Designing a minibinder against a DUF2442 domain-containing protein

The target is a bacterial DUF2442 domain-containing protein.

Target sequence: MVTGTKQRIEKMKVKRYKIQHSIDEYTFPKEAYIHDVTFDEKYMHVELTDERVISIPLMWIPTLYNAPGENRRKFEISQDRRMIIWDPEKSGINDEINVVDYLGPTRADAETGSVVYTPYAAGKQVAEAKTKKKKN

Starting minibinder: MTPEEQEFEEALAQGEQLLREAEHAGPRRRESGLRKAGRNAKHLLRLAEDLPPEFRERAERFARLVQ

All structures and binding outcomes here come from computed models of the complex, with nothing measured.

The first variant changes the binder by Arg29Tyr and Lys36Ile, and what these produce is much weaker predicted binding. Arg29 has no steady partner, but Lys36 lies against target Asp95, forms a salt bridge with it, and makes a backbone hydrogen bond to target Asn94. The variant cannot be placed reliably, so its new contacts are unknown. Isoleucine cannot form a salt bridge, making it the likelier culprit. The starting design remains the incumbent, the best so far, on which the next variant is built.

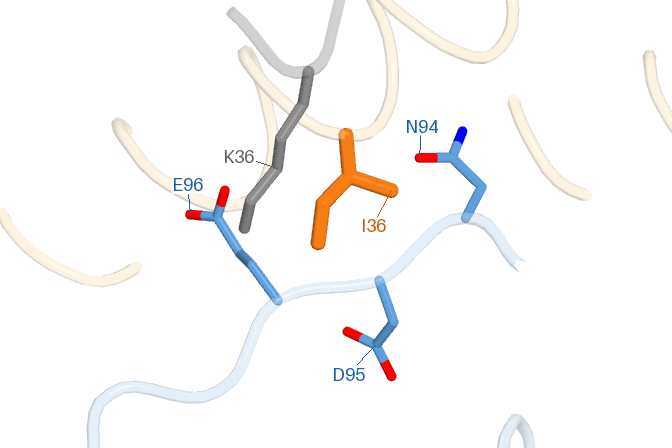
Binder Lys36Ile beside target Asn94, Asp95 and Glu96, with the old side chain gray, the new one orange and target residues blue. Each close-up shows one of several predicted models, with close polar atoms joined by dashes; the text goes by what most predictions agree on, which may be fewer bonds.

With Arg28Leu, Lys36Met and Arg39Leu in place, the binder is predicted to bind far worse than the incumbent. The original residues form salt bridges with target Asp101, Asp95 and Glu96, respectively. No dependable pose emerges, plausibly because hydrophobic replacements leave those acids without a countercharge.

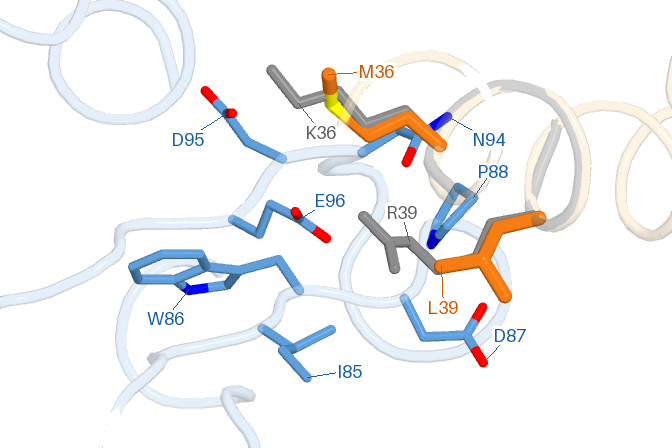
Binder Arg39Leu and Lys36Met, laid onto the earlier pose near target Ile85, Pro88, Asp95 and Glu96.

For Leu18Ala with Arg35Lys, the prediction is strongly affinity-reducing. Leu18, on the binder's first helix, only grazes target Asn94, whereas Arg35, on the second, rests against target Met83 and Glu96 and pairs with the latter's charge. Lysine stays positive, yet the pose becomes uncertain. Arginine's reach and flat guanidinium group may matter, although the alanine could also contribute.

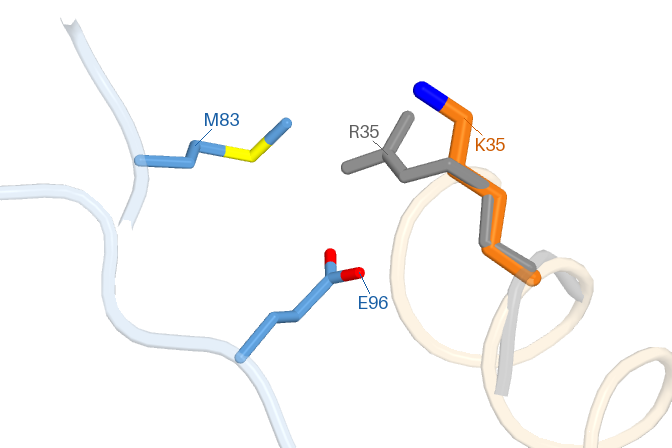
Binder Arg35Lys, overlaid on the earlier pose beside target Met83 and Glu96.

After Arg28Thr, Ser32Leu and Arg35Tyr, the binder is expected to bind much more loosely. In the incumbent, Ser32 hydrogen-bonds to target Glu96, which leucine's side chain cannot do, and neither arginine is replaced by anything charged. Losing these links to target Glu96 and Asp101 may be why no convincing complex appears.

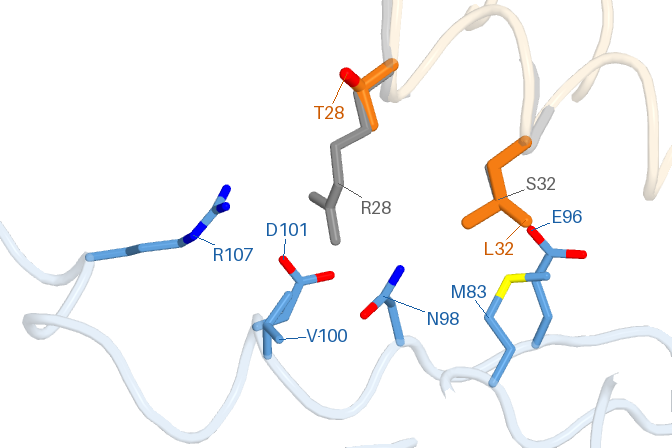
Binder Arg28Thr and Ser32Leu on the earlier pose, near target Glu96, Asn98 and Asp101.

Modeling suggests that, with Arg39Ile and His43Gln, the binder loses a great deal of affinity. Arg39 lies across target Ile85 and Pro88, hydrogen-bonds to Asn94 and forms a salt bridge with Glu96, while binder His43 leans on target Glu89. The new arrangement is unresolved, but isoleucine could at best replace only the nonpolar part of arginine's job.

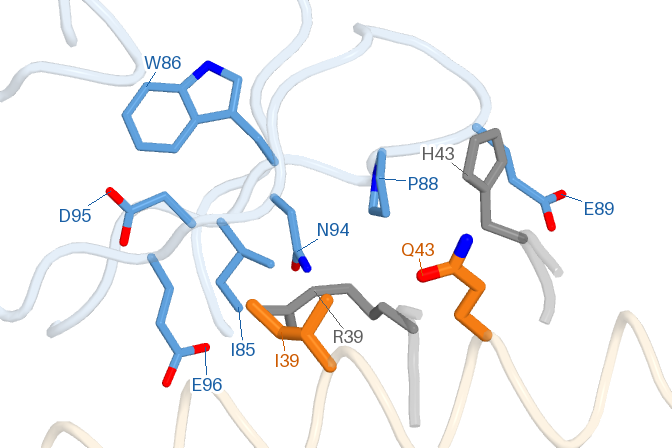
Binder Arg39Ile and His43Gln beside target Ile85, Pro88, Glu89 and Glu96.

As a result of Arg28Ala, Arg29Tyr and Arg35Ala, much of the predicted affinity is lost, and the binder has no trustworthy placement. Alanine is too short to reproduce Arg35's contact with target Met83 and cannot pair with target Glu96 or Asp101. That is a reasonable explanation, though the tyrosine's share is unknown.

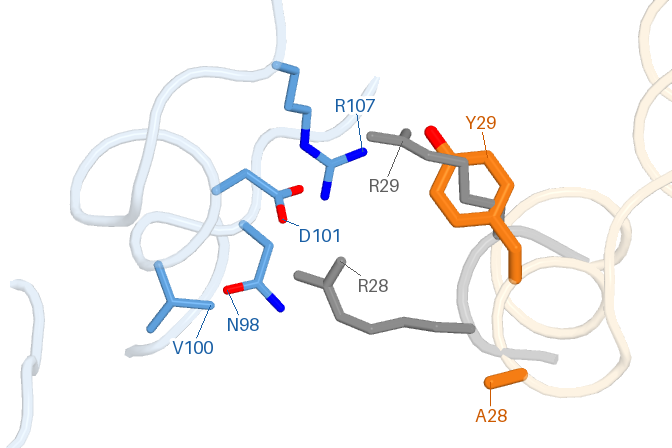
Binder Arg28Ala and Arg29Tyr on the earlier pose, near target Asn98, Asp101 and Arg107.

What Arg35Leu, Arg39Ser and Lys42Glu produce is far weaker modelled binding, without a reliable pose. Both arginines that pair with target Glu96 are gone. Binder Lys42 only brushes target Asp87 and Glu89, though an acid in its place might add repulsion.

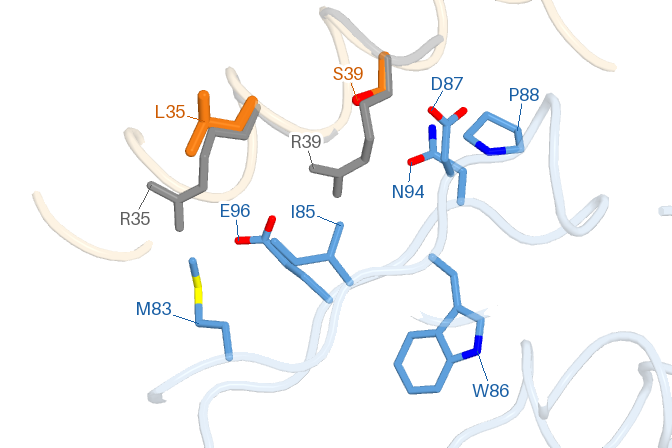
Binder Arg39Ser and Arg35Leu on the earlier pose, near target Met83, Ile85 and Glu96.

With Leu18Gln and Arg39Lys in place, the binder is predicted to bind much worse, and its position is unclear. Since Leu18 makes so little contact, suspicion falls on position 39. Lysine keeps the charge but has fewer hydrogen-bond donors, so it may be unable to engage target Asn94 and Glu96 together.

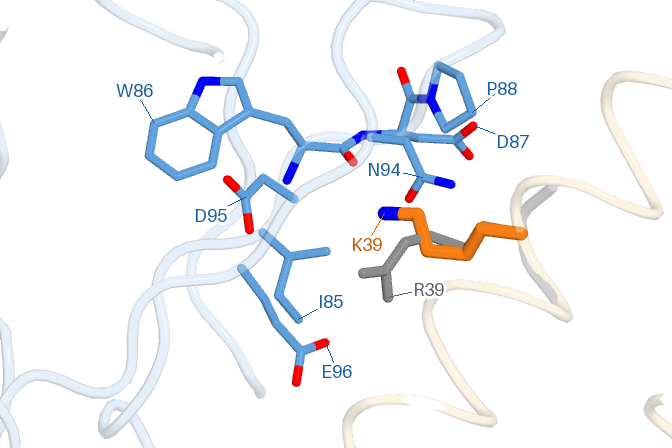
Binder Arg39Lys on the earlier pose, near target Ile85, Pro88, Asn94 and Glu96.

For Lys42Asp with His43Arg, the prediction is roughly affinity-neutral. Asp42 still skims target Glu89 but no longer Asp87, and Arg43 rests on target Pro88 as well as Glu89. This end of the binder's site seems more tolerant, unless the two effects cancel. Neither change is kept.

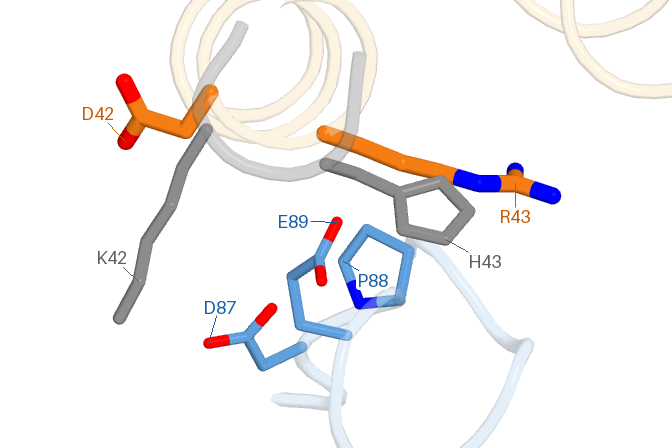
Binder His43Arg and Lys42Asp beside target Asp87, Pro88 and Glu89.

After Glu7Lys, Arg28His and Arg29Phe, the binder is expected to bind more tightly. His28 trades arginine's salt bridge with target Asp101 for a hydrogen bond and close packing against the same residue. Phe29 just reaches that aspartate, and binder position 7 has no steady contact before or after. A snugger fit around Asp101 is plausible, but no single change can take the credit. All three carry forward in the new incumbent.

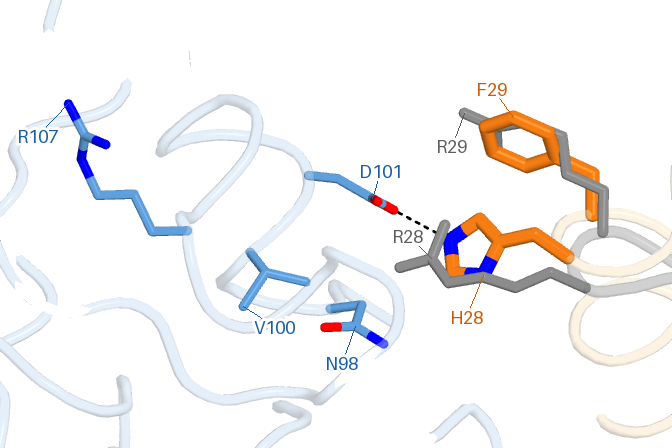
Binder Arg28His and Arg29Phe beside target Asn98, Val100, Asp101 and Arg107.

Modeling suggests that, with Arg39Leu and Arg46Ala, the binder loses much of its affinity. In this incumbent, Arg39 also hydrogen-bonds to the backbone of target Asp95, and Arg46 sits against target Glu89. No credible pose is found, perhaps because leucine offers none of Arg39's polar links and alanine gives Glu89 little to rest on.

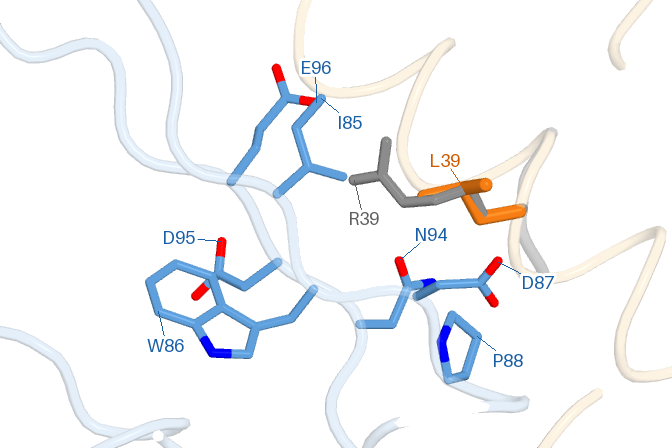
Binder Arg39Leu on the earlier pose, near target Ile85, Asn94, Asp95 and Glu96.

As a result of Lys36Val and Lys42Leu, predicted affinity falls sharply and the pose is left in doubt. Binder position 42 is marginal and has already accepted aspartate alongside another change. That points to Lys36 and its salt bridge with target Asp95 as the more important loss.

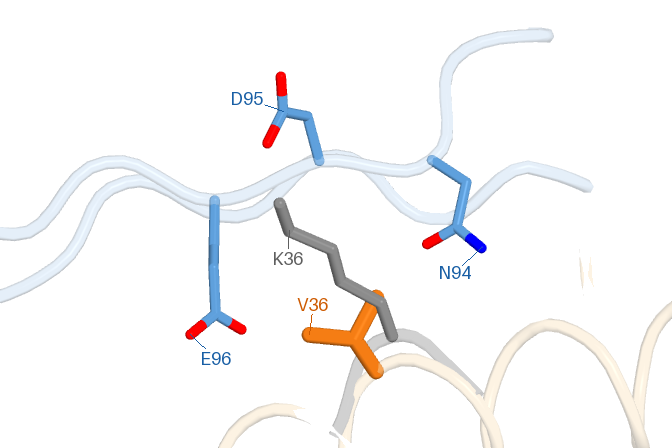
Binder Lys36Val on the earlier pose, beside target Asn94, Asp95 and Glu96.

What His28Met, Lys36Arg and His43Asn produce is weaker predicted binding. Met28 loses steady contact with target Asp101. Arg36 keeps the backbone hydrogen bond to target Asn94 and the salt bridge with Asp95, but no longer nestles against the latter. Asn43 holds target Pro88 and lets go of Glu89. The pose shifts, and binder Arg39 loses its bond to the target's Asp95 backbone, so the cost may be spread across the interface.

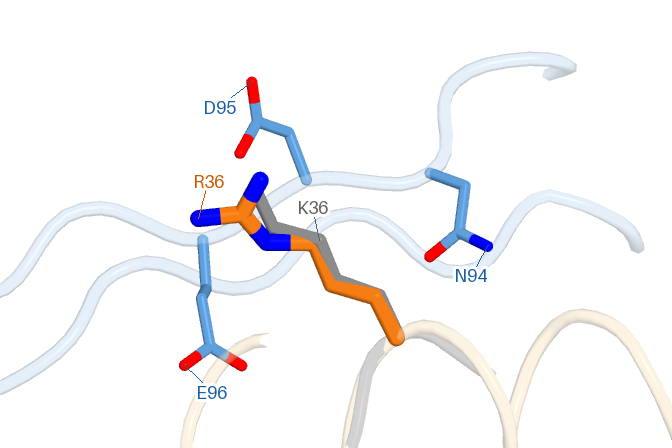
Binder Lys36Arg beside target Asn94, Asp95 and Glu96, with the old binder laid onto the new pose.

With Leu18Val, Arg35Ser and Arg39Tyr in place, the binder is predicted to bind far worse, with no well-defined complex. Target Glu96 again loses both its arginine partners. Serine and tyrosine can donate hydrogen bonds, but their neutral hydroxyls seem poor substitutes here.

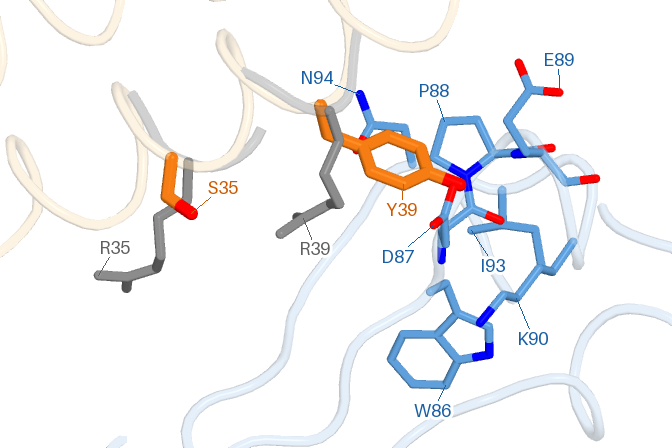
Binder Arg39Tyr and Arg35Ser on the earlier pose, with target Trp86, Pro88, Ile93 and Asn94.

For Phe29Glu with Ser32Asn, the prediction is strongly affinity-reducing. Glu29 loses the light contact with target Asp101, and Asn32 presses against target Glu96 without serine's hydrogen bond. As the binder shifts, His28 stops packing against target Asp101 and Arg39 loses its bond to the target's Asp95 backbone. Extra bulk at position 32, a negative charge near an acidic surface, or both could be responsible.

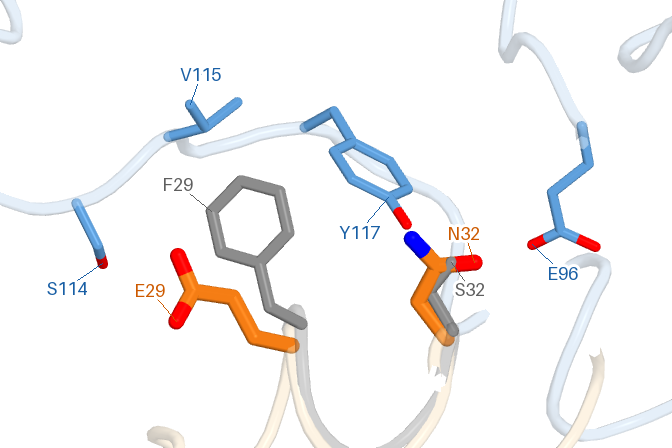
Binder Ser32Asn and Phe29Glu with target Glu96, Ser114, Val115 and Tyr117, the old binder overlaid on the new pose.

After Arg35His, Lys36Ser and Lys42Tyr, the binder is expected to bind far more loosely. The new contacts cannot be read with confidence, but a short, mostly neutral histidine and a serine are unlikely to preserve the salt bridges with target Glu96 and Asp95.

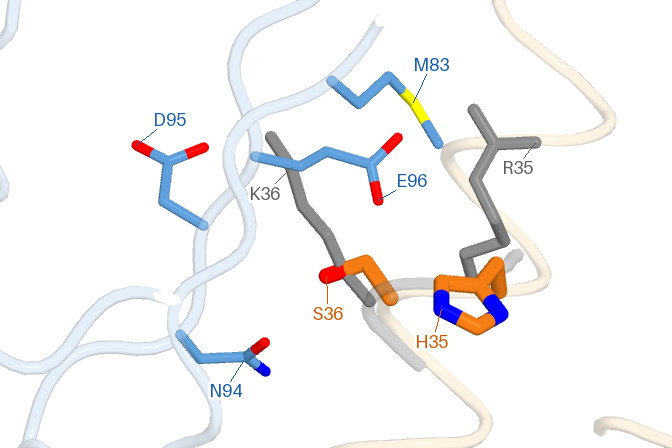
Binder Lys36Ser and Arg35His on the earlier pose, near target Met83, Asp95 and Glu96.

Modeling suggests that, with Asn40Gln and His43Phe, the binder gains affinity. Asn40 only grazes target Asn94, whereas glutamine, one methylene longer, hydrogen-bonds to it in a shifted pose. Phe43 rests on target Pro88 and Glu89, as the incumbent's histidine does, though its less polar ring may suit the proline better. Either change could account for the gain, and both enter the new incumbent.

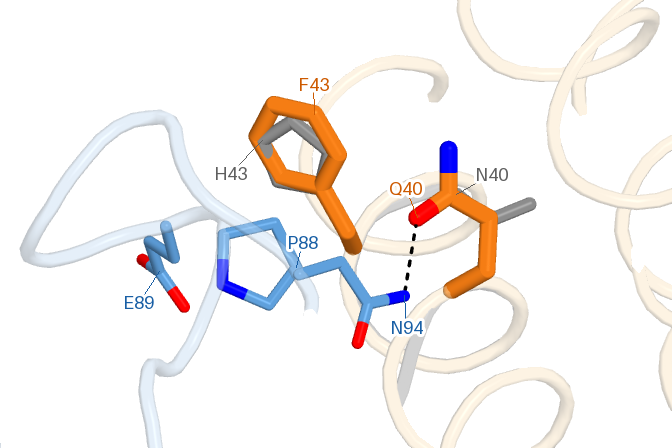
Binder His43Phe and Asn40Gln beside target Pro88, Glu89 and Asn94, with the old binder laid onto the new pose.

As a result of Arg39Tyr, Gln40Arg and Phe43Ile, predicted affinity drops steeply. The changes replace the arginine that links target Asn94, Asp95 and Glu96, the glutamine bonded to Asn94, and the ring over Pro88 and Glu89. No reliable pose remains, suggesting that an arginine next door cannot make up for these losses. The incumbent stands.

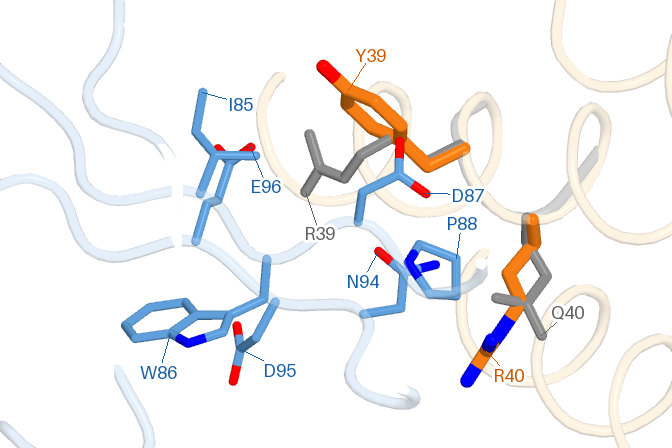
Binder Arg39Tyr and Gln40Arg on the earlier pose, near target Ile85, Pro88, Asn94 and Glu96.

The best design overall carries Glu7Lys, Arg28His, Arg29Phe, Asn40Gln and His43Phe. It is predicted to bind far better than the start, with a confidently modelled interface.

Its sequence: MTPEEQKFEEALAQGEQLLREAEHAGPHFRESGLRKAGRQAKFLLRLAEDLPPEFRERAERFARLVQ

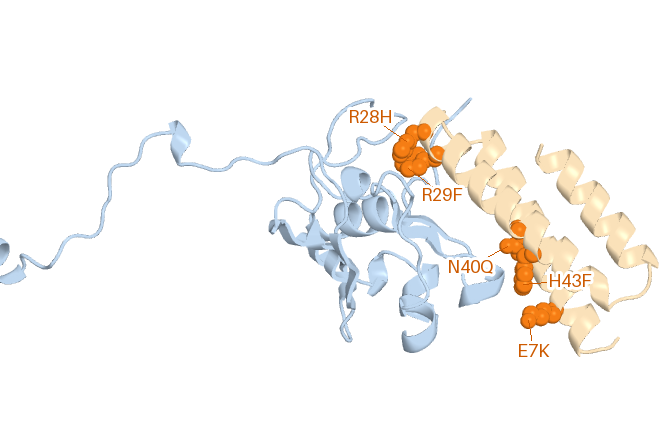
The whole final complex, with the target pale blue, the binder pale orange and side chains that differ from the start as orange spheres.

For this target, the predictions favor a helix that presents positive side chains to an acidic patch. The core is binder Arg35 against target Met83 and Glu96, Lys36 against target Asp95, and Arg39 lying over target Ile85 and Pro88 while bonding to Asn94, Glu96 and the Asp95 backbone. A small hydrogen-bonding residue, binder Ser32, adds another link to target Glu96.

Around that core, the predictions favor a close fit: histidine at binder position 28 for target Asp101 with phenylalanine beside it at 29, glutamine at 40 to reach target Asn94, and phenylalanine at 43 over target Pro88 and Glu89. Binder Arg46 also pairs with that glutamate. The contacts give no reason for preferring lysine at position 7.

The predictions argue against neutral replacements at binder positions 35, 36 and 39, against even lysine at 35 or 39, and against an acid at 29 combined with a larger residue at 32. Every variant contains several changes, so these preferences for individual positions remain inferences.